# Substitutions in a minibinder against the Doc toxin

The target is the Death on curing protein (Doc toxin) from Hyphomicrobiales.

Target sequence: MNETPPPRLKPRLKSAPRIRQIFWCNFPKDAQLPEFWKQRPVLVVSKTSKLNGCVTVLPITSKSQPDNHAAYLIKLLPSMQASWVICDYLTTIAVSRLSATDRICRLSQEEFNRVISLMWEYLPHPNH

Starting binder: HRFEPVIRESRGIIRKAQETQDKEPVLTQLDYLAQQDDETLVAISSRLADSLDDGASVDEVIAAGEQLLAELEAQ

Here is the predicted structure of the unmutated complex.
Amino acid sequence: MNETPPPRLKPRLKSAPRIRQIFWCNFPKDAQLPEFWKQRPVLVVSKTSKLNGCVTVLPITSKSQPDNHAAYLIKLLPSMQASWVICDYLTTIAVSRLSATDRICRLSQEEFNRVISLMWEYLPHPNH
Amino acid sequence: HRFEPVIRESRGIIRKAQETQDKEPVLTQLDYLAQQDDETLVAISSRLADSLDDGASVDEVIAAGEQLLAELEAQ
């Protein structure tokens, strides 16, 4: 059986994503639990991204994470329910999976630094 | 003026950022405008956001916000 490549979809964003930005992400429909699925917010963590390229993100969930040491609690808006960045779930996806959120555009630098620090606890460091 | 609501909203955000010395609301406004359906808003706001380094100072970000107002007012 010959494989047909999946389509290249037109970007839904109007400009390239930047680090610390938060977007809606359409996770792949062939996901298997415990992989993320559905449309969910994601935090951009890669420094280099292009509108027609790929970007590395961490998912955000409102589902409680009491036993998940990789989850970092964030407050996107004062009145919003609690959300967690899942810092050990690094995924690289096409930018075309991203769409703009209403008003929740960027995680604060302070919180972002803490998210990145936690993420690195789950990655090997080079010698010092 | 066709961008009057955006100008009014953005001016308030910039004024509050100056009062609190918090650059994040201005960056959020640029990010928001850079994803709108209006080509002029996207072009101006994305270029201004691109001109700022990740570690840009409060003063640099506020200056970008003021440049946004000036360019929108000139439309």

All structures and effects on binding described here were computed, and none was measured.

## Trial 1: E24→D and Y32→W

Both substitutions were in the binder's second helix, where E24 formed a salt bridge with target R20 and Y32 lay against target R103. The variant was predicted to bind more tightly and became the incumbent, the design to beat. D24 gave up the bridge and only grazed target S108, while W32 stayed against R103. A broader aromatic ring may suit arginine's flat, charged end, though neither substitution was tested alone.

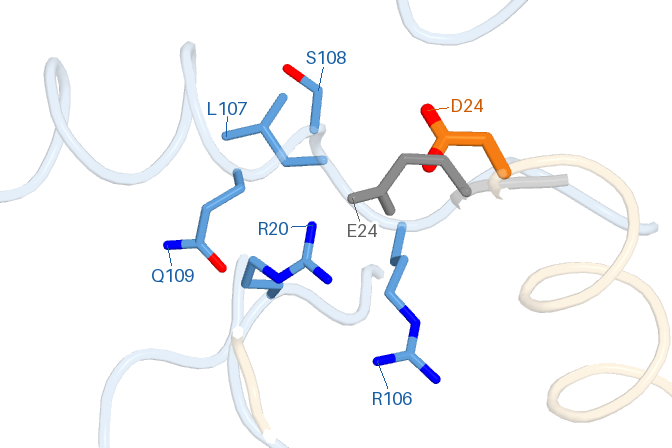
E24→D near target R20 and S108, with the old side chain gray, the new one orange and target residues blue. Dashes in these pictures mark polar contacts in a single prediction; only those that persist from model to model count as bonds in the text.

## Trial 2: L27→F and D54→R

L27, in helix 2, rested on target R106, and the loop residue D54 on target I19. The modelled interaction got weaker, so neither substitution was kept. F27 still met R106, but R54 left I19 and merely brushed target Q109. Adding positive charge near such a basic surface may have hurt, as could the bulkier ring.

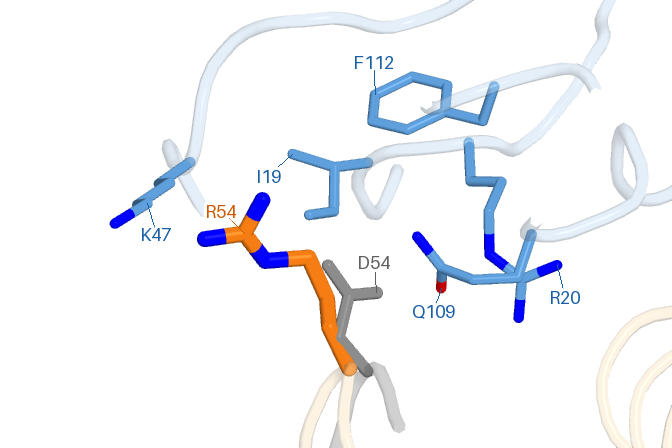
D54→R with target I19, R20, K47 and Q109.

## Trial 3: L27→E and D50→N

This trial put a charge on L27, beside target R106, and removed one from D50, the helix 3 residue paired with target R18. Predicted binding was about the same, and the incumbent stayed. E27 formed salt bridges with target R20 and R106, N50 hydrogen-bonded to R18, and binder K23 gained a hydrogen bond to target Q109. The new bridges may have offset the lost one.

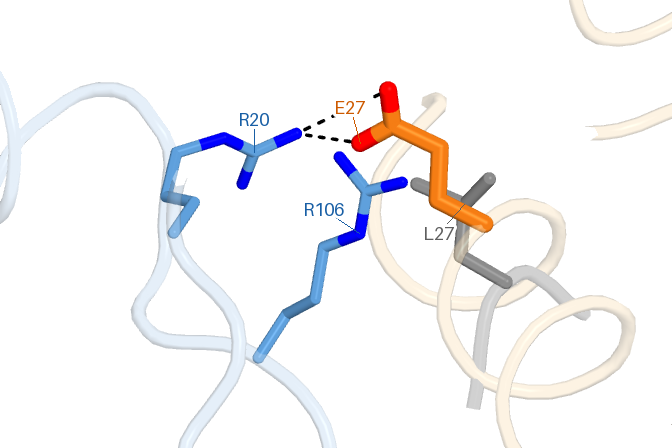
L27→E beside target R20 and R106.

## Trial 4: T28→E and D54→W

T28, in helix 2, sat against C105 on a target loop, and D54 touched target I19. The pair was predicted to bind much more weakly and was dropped. E28 still contacted C105, and W54 reached both I19 and target K47, so the contacts did not explain the drop. Either larger side chain may have fitted poorly.

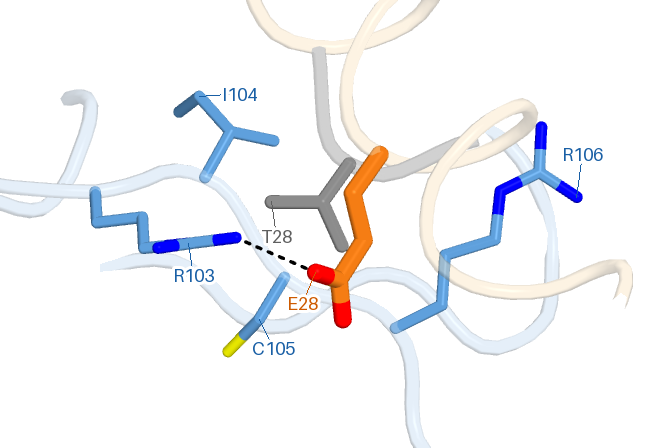
T28→E with target R103, I104, C105 and R106.

## Trial 5: Q35→S and Q36→E

Q35, at the end of helix 2, nestled against target L13 and A100 and hydrogen-bonded to the backbone of K14 and S15, as well as to the S15 side chain. Q36, in the following loop, only skimmed target K14. The modelled interaction became far weaker, and both were discarded. The binder could no longer be placed reliably, leaving no contacts to interpret, but Q35 had much more to lose.

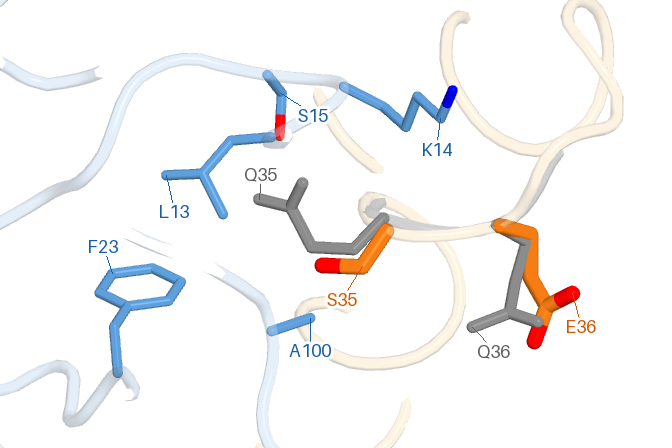
Q35→S and Q36→E laid onto the incumbent's pose, near target L13, K14, S15 and A100.

## Trial 6: Q35→S

Here Q35 alone was shortened, removing the amide that bonded to the target's K14–S15 stretch. Again the variant was predicted to bind far more weakly and was set aside. Its position on the target was also uncertain, so this substitution sufficed without Q36→E. Serine can hydrogen-bond, but it probably lacked the reach to engage that backbone while filling the space by L13 and A100.

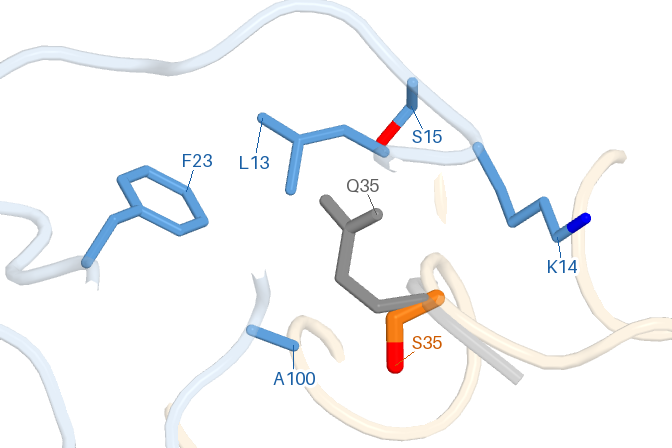
Q35→S among target L13, K14, S15, F23 and A100.

## Trial 7: T28→F and W32→Y

T28, against target C105, became aromatic, and W32, against target R103, reverted to tyrosine. The incumbent remained, as the modelled interaction got much weaker. F28 touched C105 and target R106, binder L27 lost its contact with R106, and Y32 stayed on R103. Phenylalanine may have crowded the site, although the reversion could also have contributed.

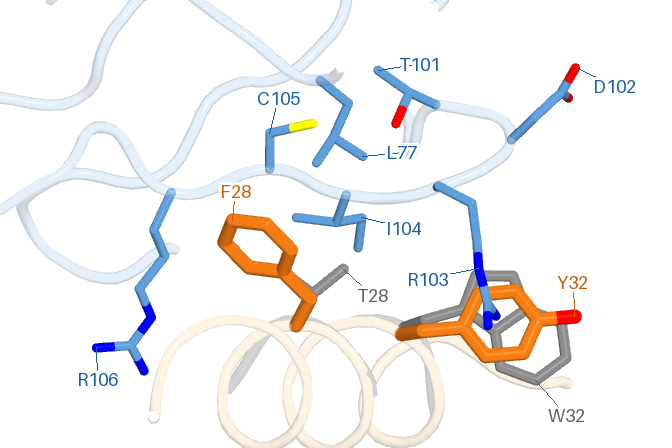
T28→F and W32→Y along the target loop from T101 to R106.

## Trial 8: D31→M

D31, in helix 2, lay against and hydrogen-bonded to Q21 on a target strand, and formed a salt bridge with target R106. With methionine there, the binder was predicted to bind much more weakly, and D31 was retained. No dependable binding arrangement emerged. An uncharged, greasy side chain presumably could not satisfy the two polar partners that the carboxylate had served.

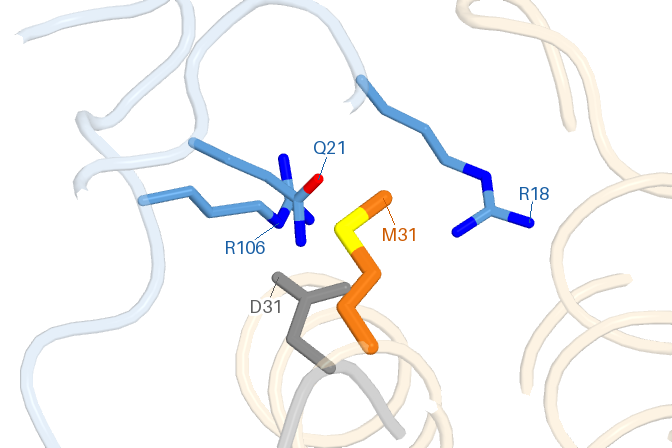
D31→M with target R18, Q21 and R106.

## Trial 9: Q36→K

The loop residue Q36 made only glancing contact with target K14. Lysine made the modelled interaction weaker and was not adopted. K36 was equally peripheral, but binder L27 lost contact with target R106, and D31 no longer lay snugly against target Q21. Repulsion from the basic target was a plausible cause, though the local contacts did not show it.

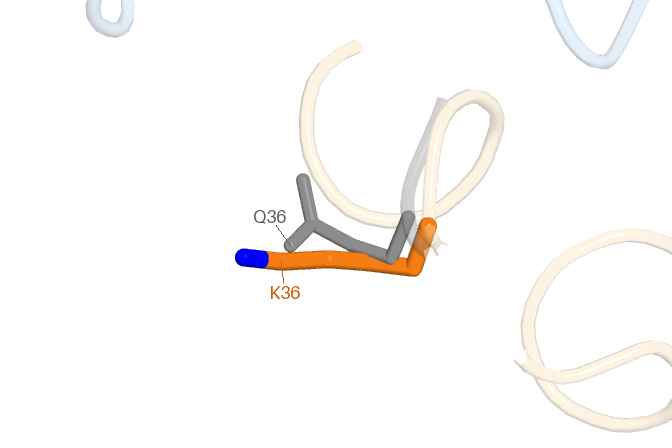
Q36→K, with no target residue close enough to draw.

## Trial 10: T28→D and Q36→W

Threonine 28, on target C105, was exchanged for a similarly sized acid, and Q36, at the fringe of target K14, for a large ring. The result was predicted to bind far more weakly, so neither carried forward. The new residues touched the same partners, while binder W32 gained target D102 and L27 lost target R106. All three replacements of T28 had now accompanied large losses, suggesting a preference for something small and neutral, but each came with a second substitution.

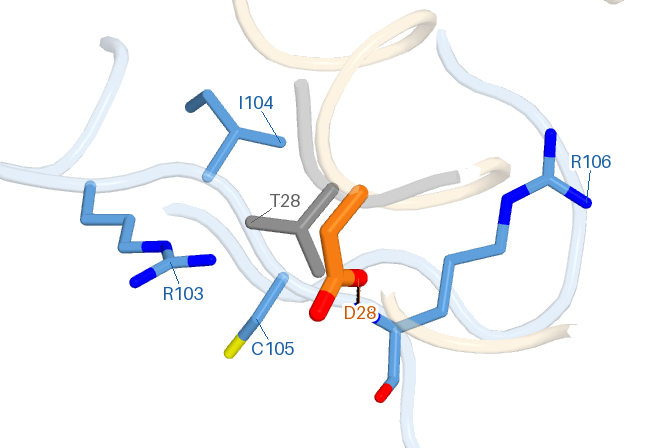
T28→D beside target R103, I104, C105 and R106.

## Trial 11: Q35→F and D54→Y

Aromatic rings replaced both Q35, which bonded to target K14 and S15, and D54, which leaned on target I19. The modelled interaction weakened greatly, and the incumbent stood. The complex had no trustworthy geometry. Phenylalanine cannot make the amide's hydrogen bonds, making position 35 the likelier culprit, although Y54 could not be cleared.

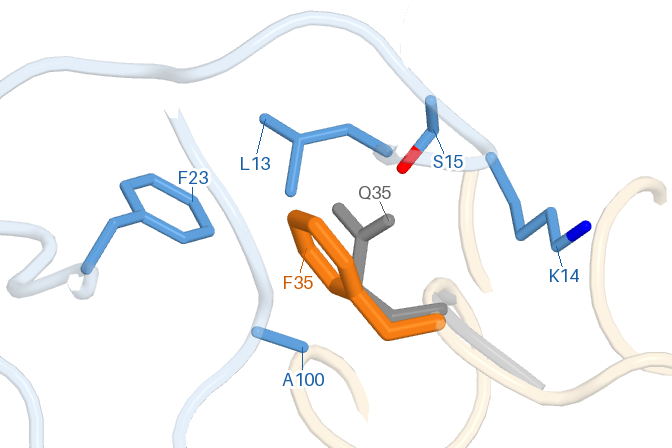
Q35→F laid onto the incumbent's pose, among target L13, K14, S15 and A100.

## Trial 12: W32→D

W32, whose ring lay against target R103, became a small acid. This variant was predicted to bind much more weakly and was rejected. D32 formed no salt bridge and only grazed target C105, and E9, in the binder's first helix, lost its own bridge to R103. The ring probably provided a surface that held the arginine in place, which an opposite charge alone did not do.

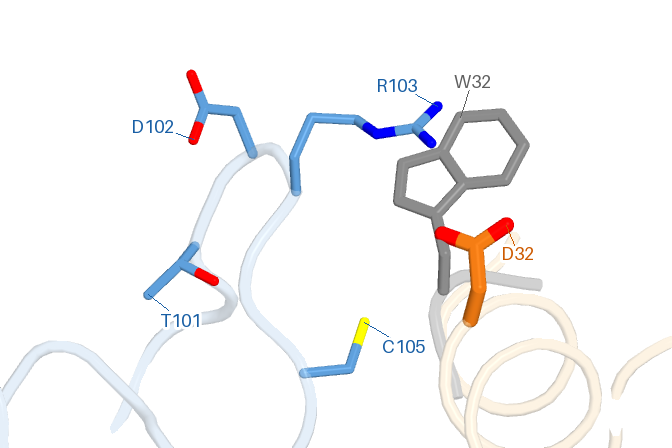
W32→D with target T101, D102, R103 and C105.

## Trial 13: D50→E and D54→E

Two binder acids were lengthened by one carbon: D50, paired with target R18, and D54, touching target I19. The modelled interaction was essentially unchanged, and both aspartates stayed. E50 made only marginal contact with R18, while E54 remained on I19. Together with trial 3, this suggested that the R18 salt bridge was dispensable.

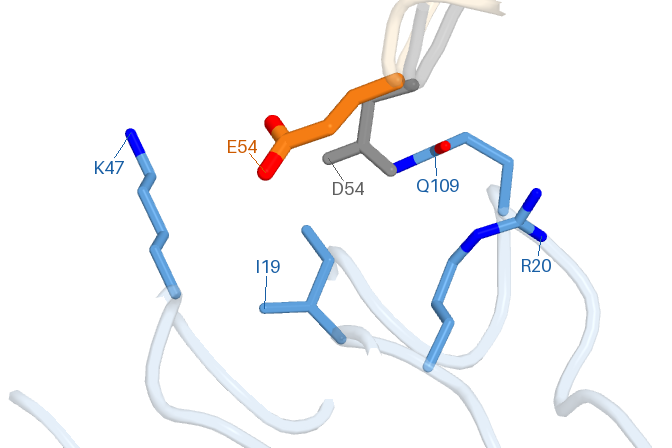
D54→E near target I19, R20, K47 and Q109.

## Trial 14: Q29→E and A34→T

In the incumbent's second helix, Q29 only just reached target R103, and A34 hydrogen-bonded through its backbone to target S15. The double variant was predicted to bind far more weakly and went no further. E29 found no steady partner, and T34 lost the backbone bond, only skimming target K14, S15 and R18. Binder S46 gained a bond to S15, but W32 came off R103. Threonine's branching, awkward in a helix, may have shifted the fit, though E29 could share the blame.

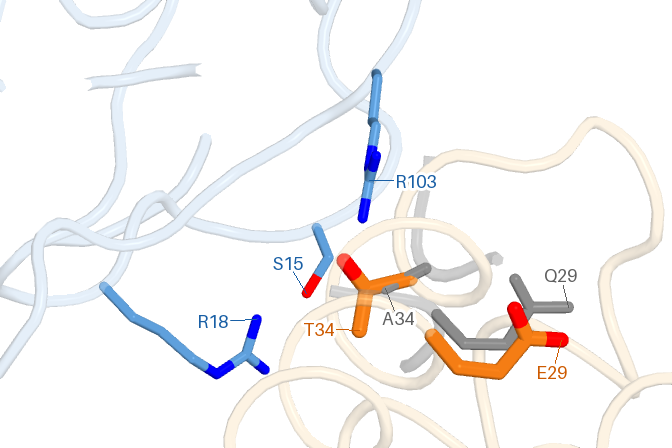
A34→T and Q29→E with target S15, R18 and R103.

## Trial 15: A34→T and Q35→N

These neighbours both bonded to target S15, with Q35 also engaging target L13, K14 and A100. The modelled interaction again got much weaker, and the pair was abandoned. T34 hydrogen-bonded to S15, and N35 kept A100 and the K14 backbone but lost L13 and S15. Farther away, binder L27 and T28 lost target R106 and C105. The shorter amide seemed unable to span the site, although its effect was not separable from that of T34.

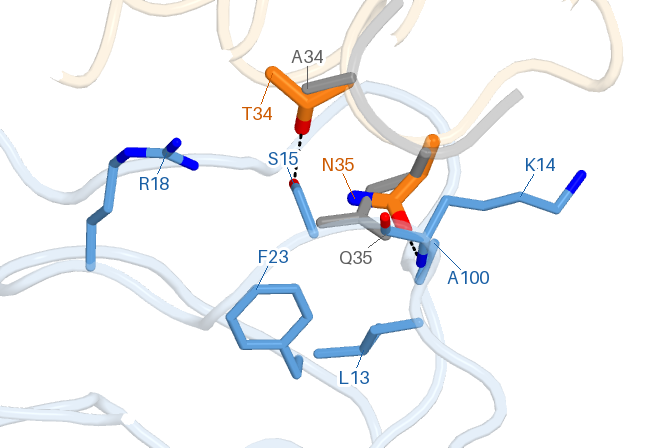
Q35→N and A34→T near target L13, K14, S15, R18 and A100.

## Trial 16: L27→Q and V42→W

L27 rested on target R106, and V42, in helix 3, on target K14. This combination was predicted to bind much more weakly, leaving the incumbent in place. The binder's placement became unreliable. Since position 27 had accepted glutamate in trial 3, tryptophan crowding K14 was the more likely cause, though it was never tried alone.

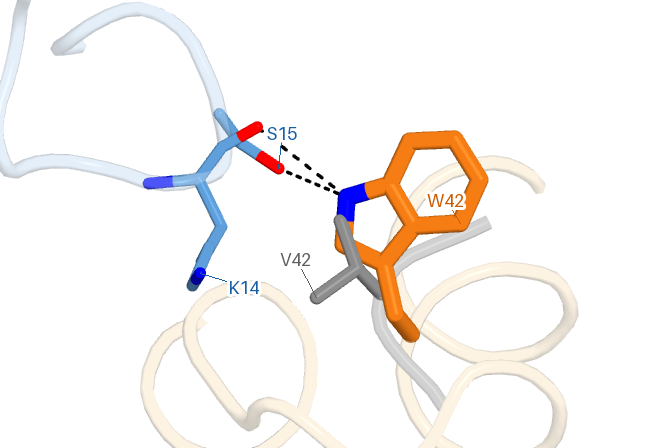
V42→W beside target K14 and S15.

## Trial 17: A34→M

A34, which bonded to target S15 through its backbone, received a long, flexible side chain. The modelled interaction got stronger, and this became the incumbent. M34 kept the backbone bond and also lay against target R18, while binder D24 gained target C105 and L27 lost target R106. Unlike threonine, methionine is unbranched and suits a helix, and it probably helped by covering part of the arginine side chain.

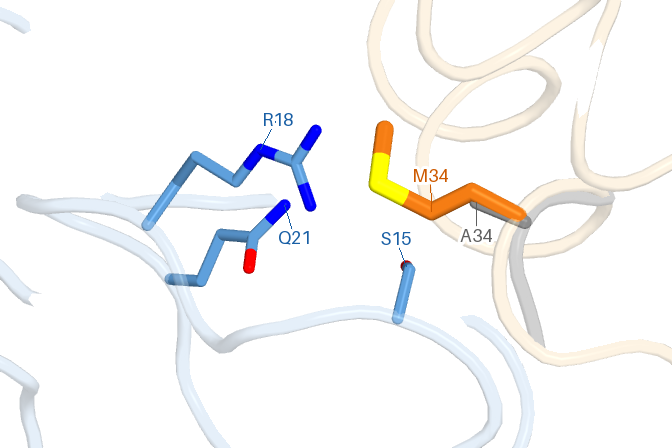
A34→M with target S15, R18 and Q21.

## Trial 18: H1→N and R2→E

Neither H1 nor R2, at the binder's N-terminus, had a steady contact with the target. The variant was predicted to bind more tightly, and both substitutions were kept. N1 and E2 had no steady contacts either, although binder Q29 regained a hydrogen bond to target R103 that the starting design had made. A more negative binder may suit this basic surface, but no direct contact explained the gain.

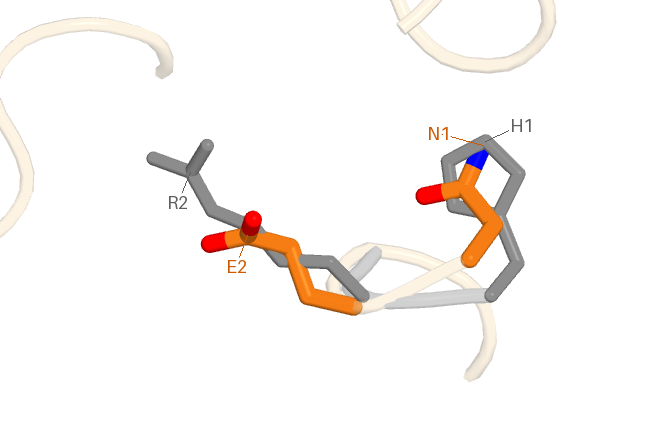
H1→N and R2→E, with no target residue near enough to draw.

## The final design

The best design came from trial 18 and carried H1→N, R2→E, E24→D, Y32→W and A34→M. It was predicted to bind far more tightly than the starting binder, with a confidently modelled interface.

Final binder: NEFEPVIRESRGIIRKAQETQDKDPVLTQLDWLMQQDDETLVAISSRLADSLDDGASVDEVIAAGEQLLAELEAQ

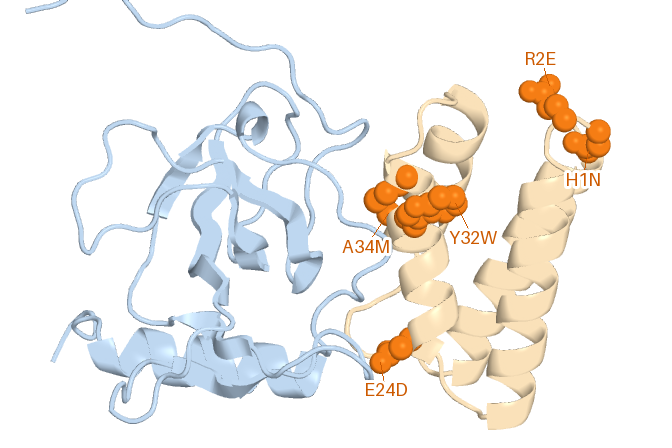
The final complex, with the target pale blue, the binder pale orange and side chains that differ from the start as orange spheres.

## What this target wants from a binder

The predictions favored an interface carried by helix 2, with single substitutions giving the clearest evidence at four binder positions. Position 31 called for an acid to engage target Q21 and R106, and position 32 for an aromatic ring against target R103. Position 34 benefited from methionine lying along target R18. Position 35 favored glutamine, long enough to bond to target K14 and S15 while touching L13 and A100.

Evidence from paired substitutions was less certain, but favored keeping threonine at 28 against target C105 and valine at 42 against target K14. Binder E9 and D37 supplied salt bridges to target R103 and K14 but were never varied. Positions 27, 50 and 54 tolerated some polar or acidic replacements.

The predictions argued against shortening Q35, removing the acid at 31 or the ring at 32, and, more tentatively, branching at 34 or bulk at 28, 42 and 54. Added positive charge was also disfavored, yet acids were no general remedy: at 32, contact surface appeared to matter more than complementary charge.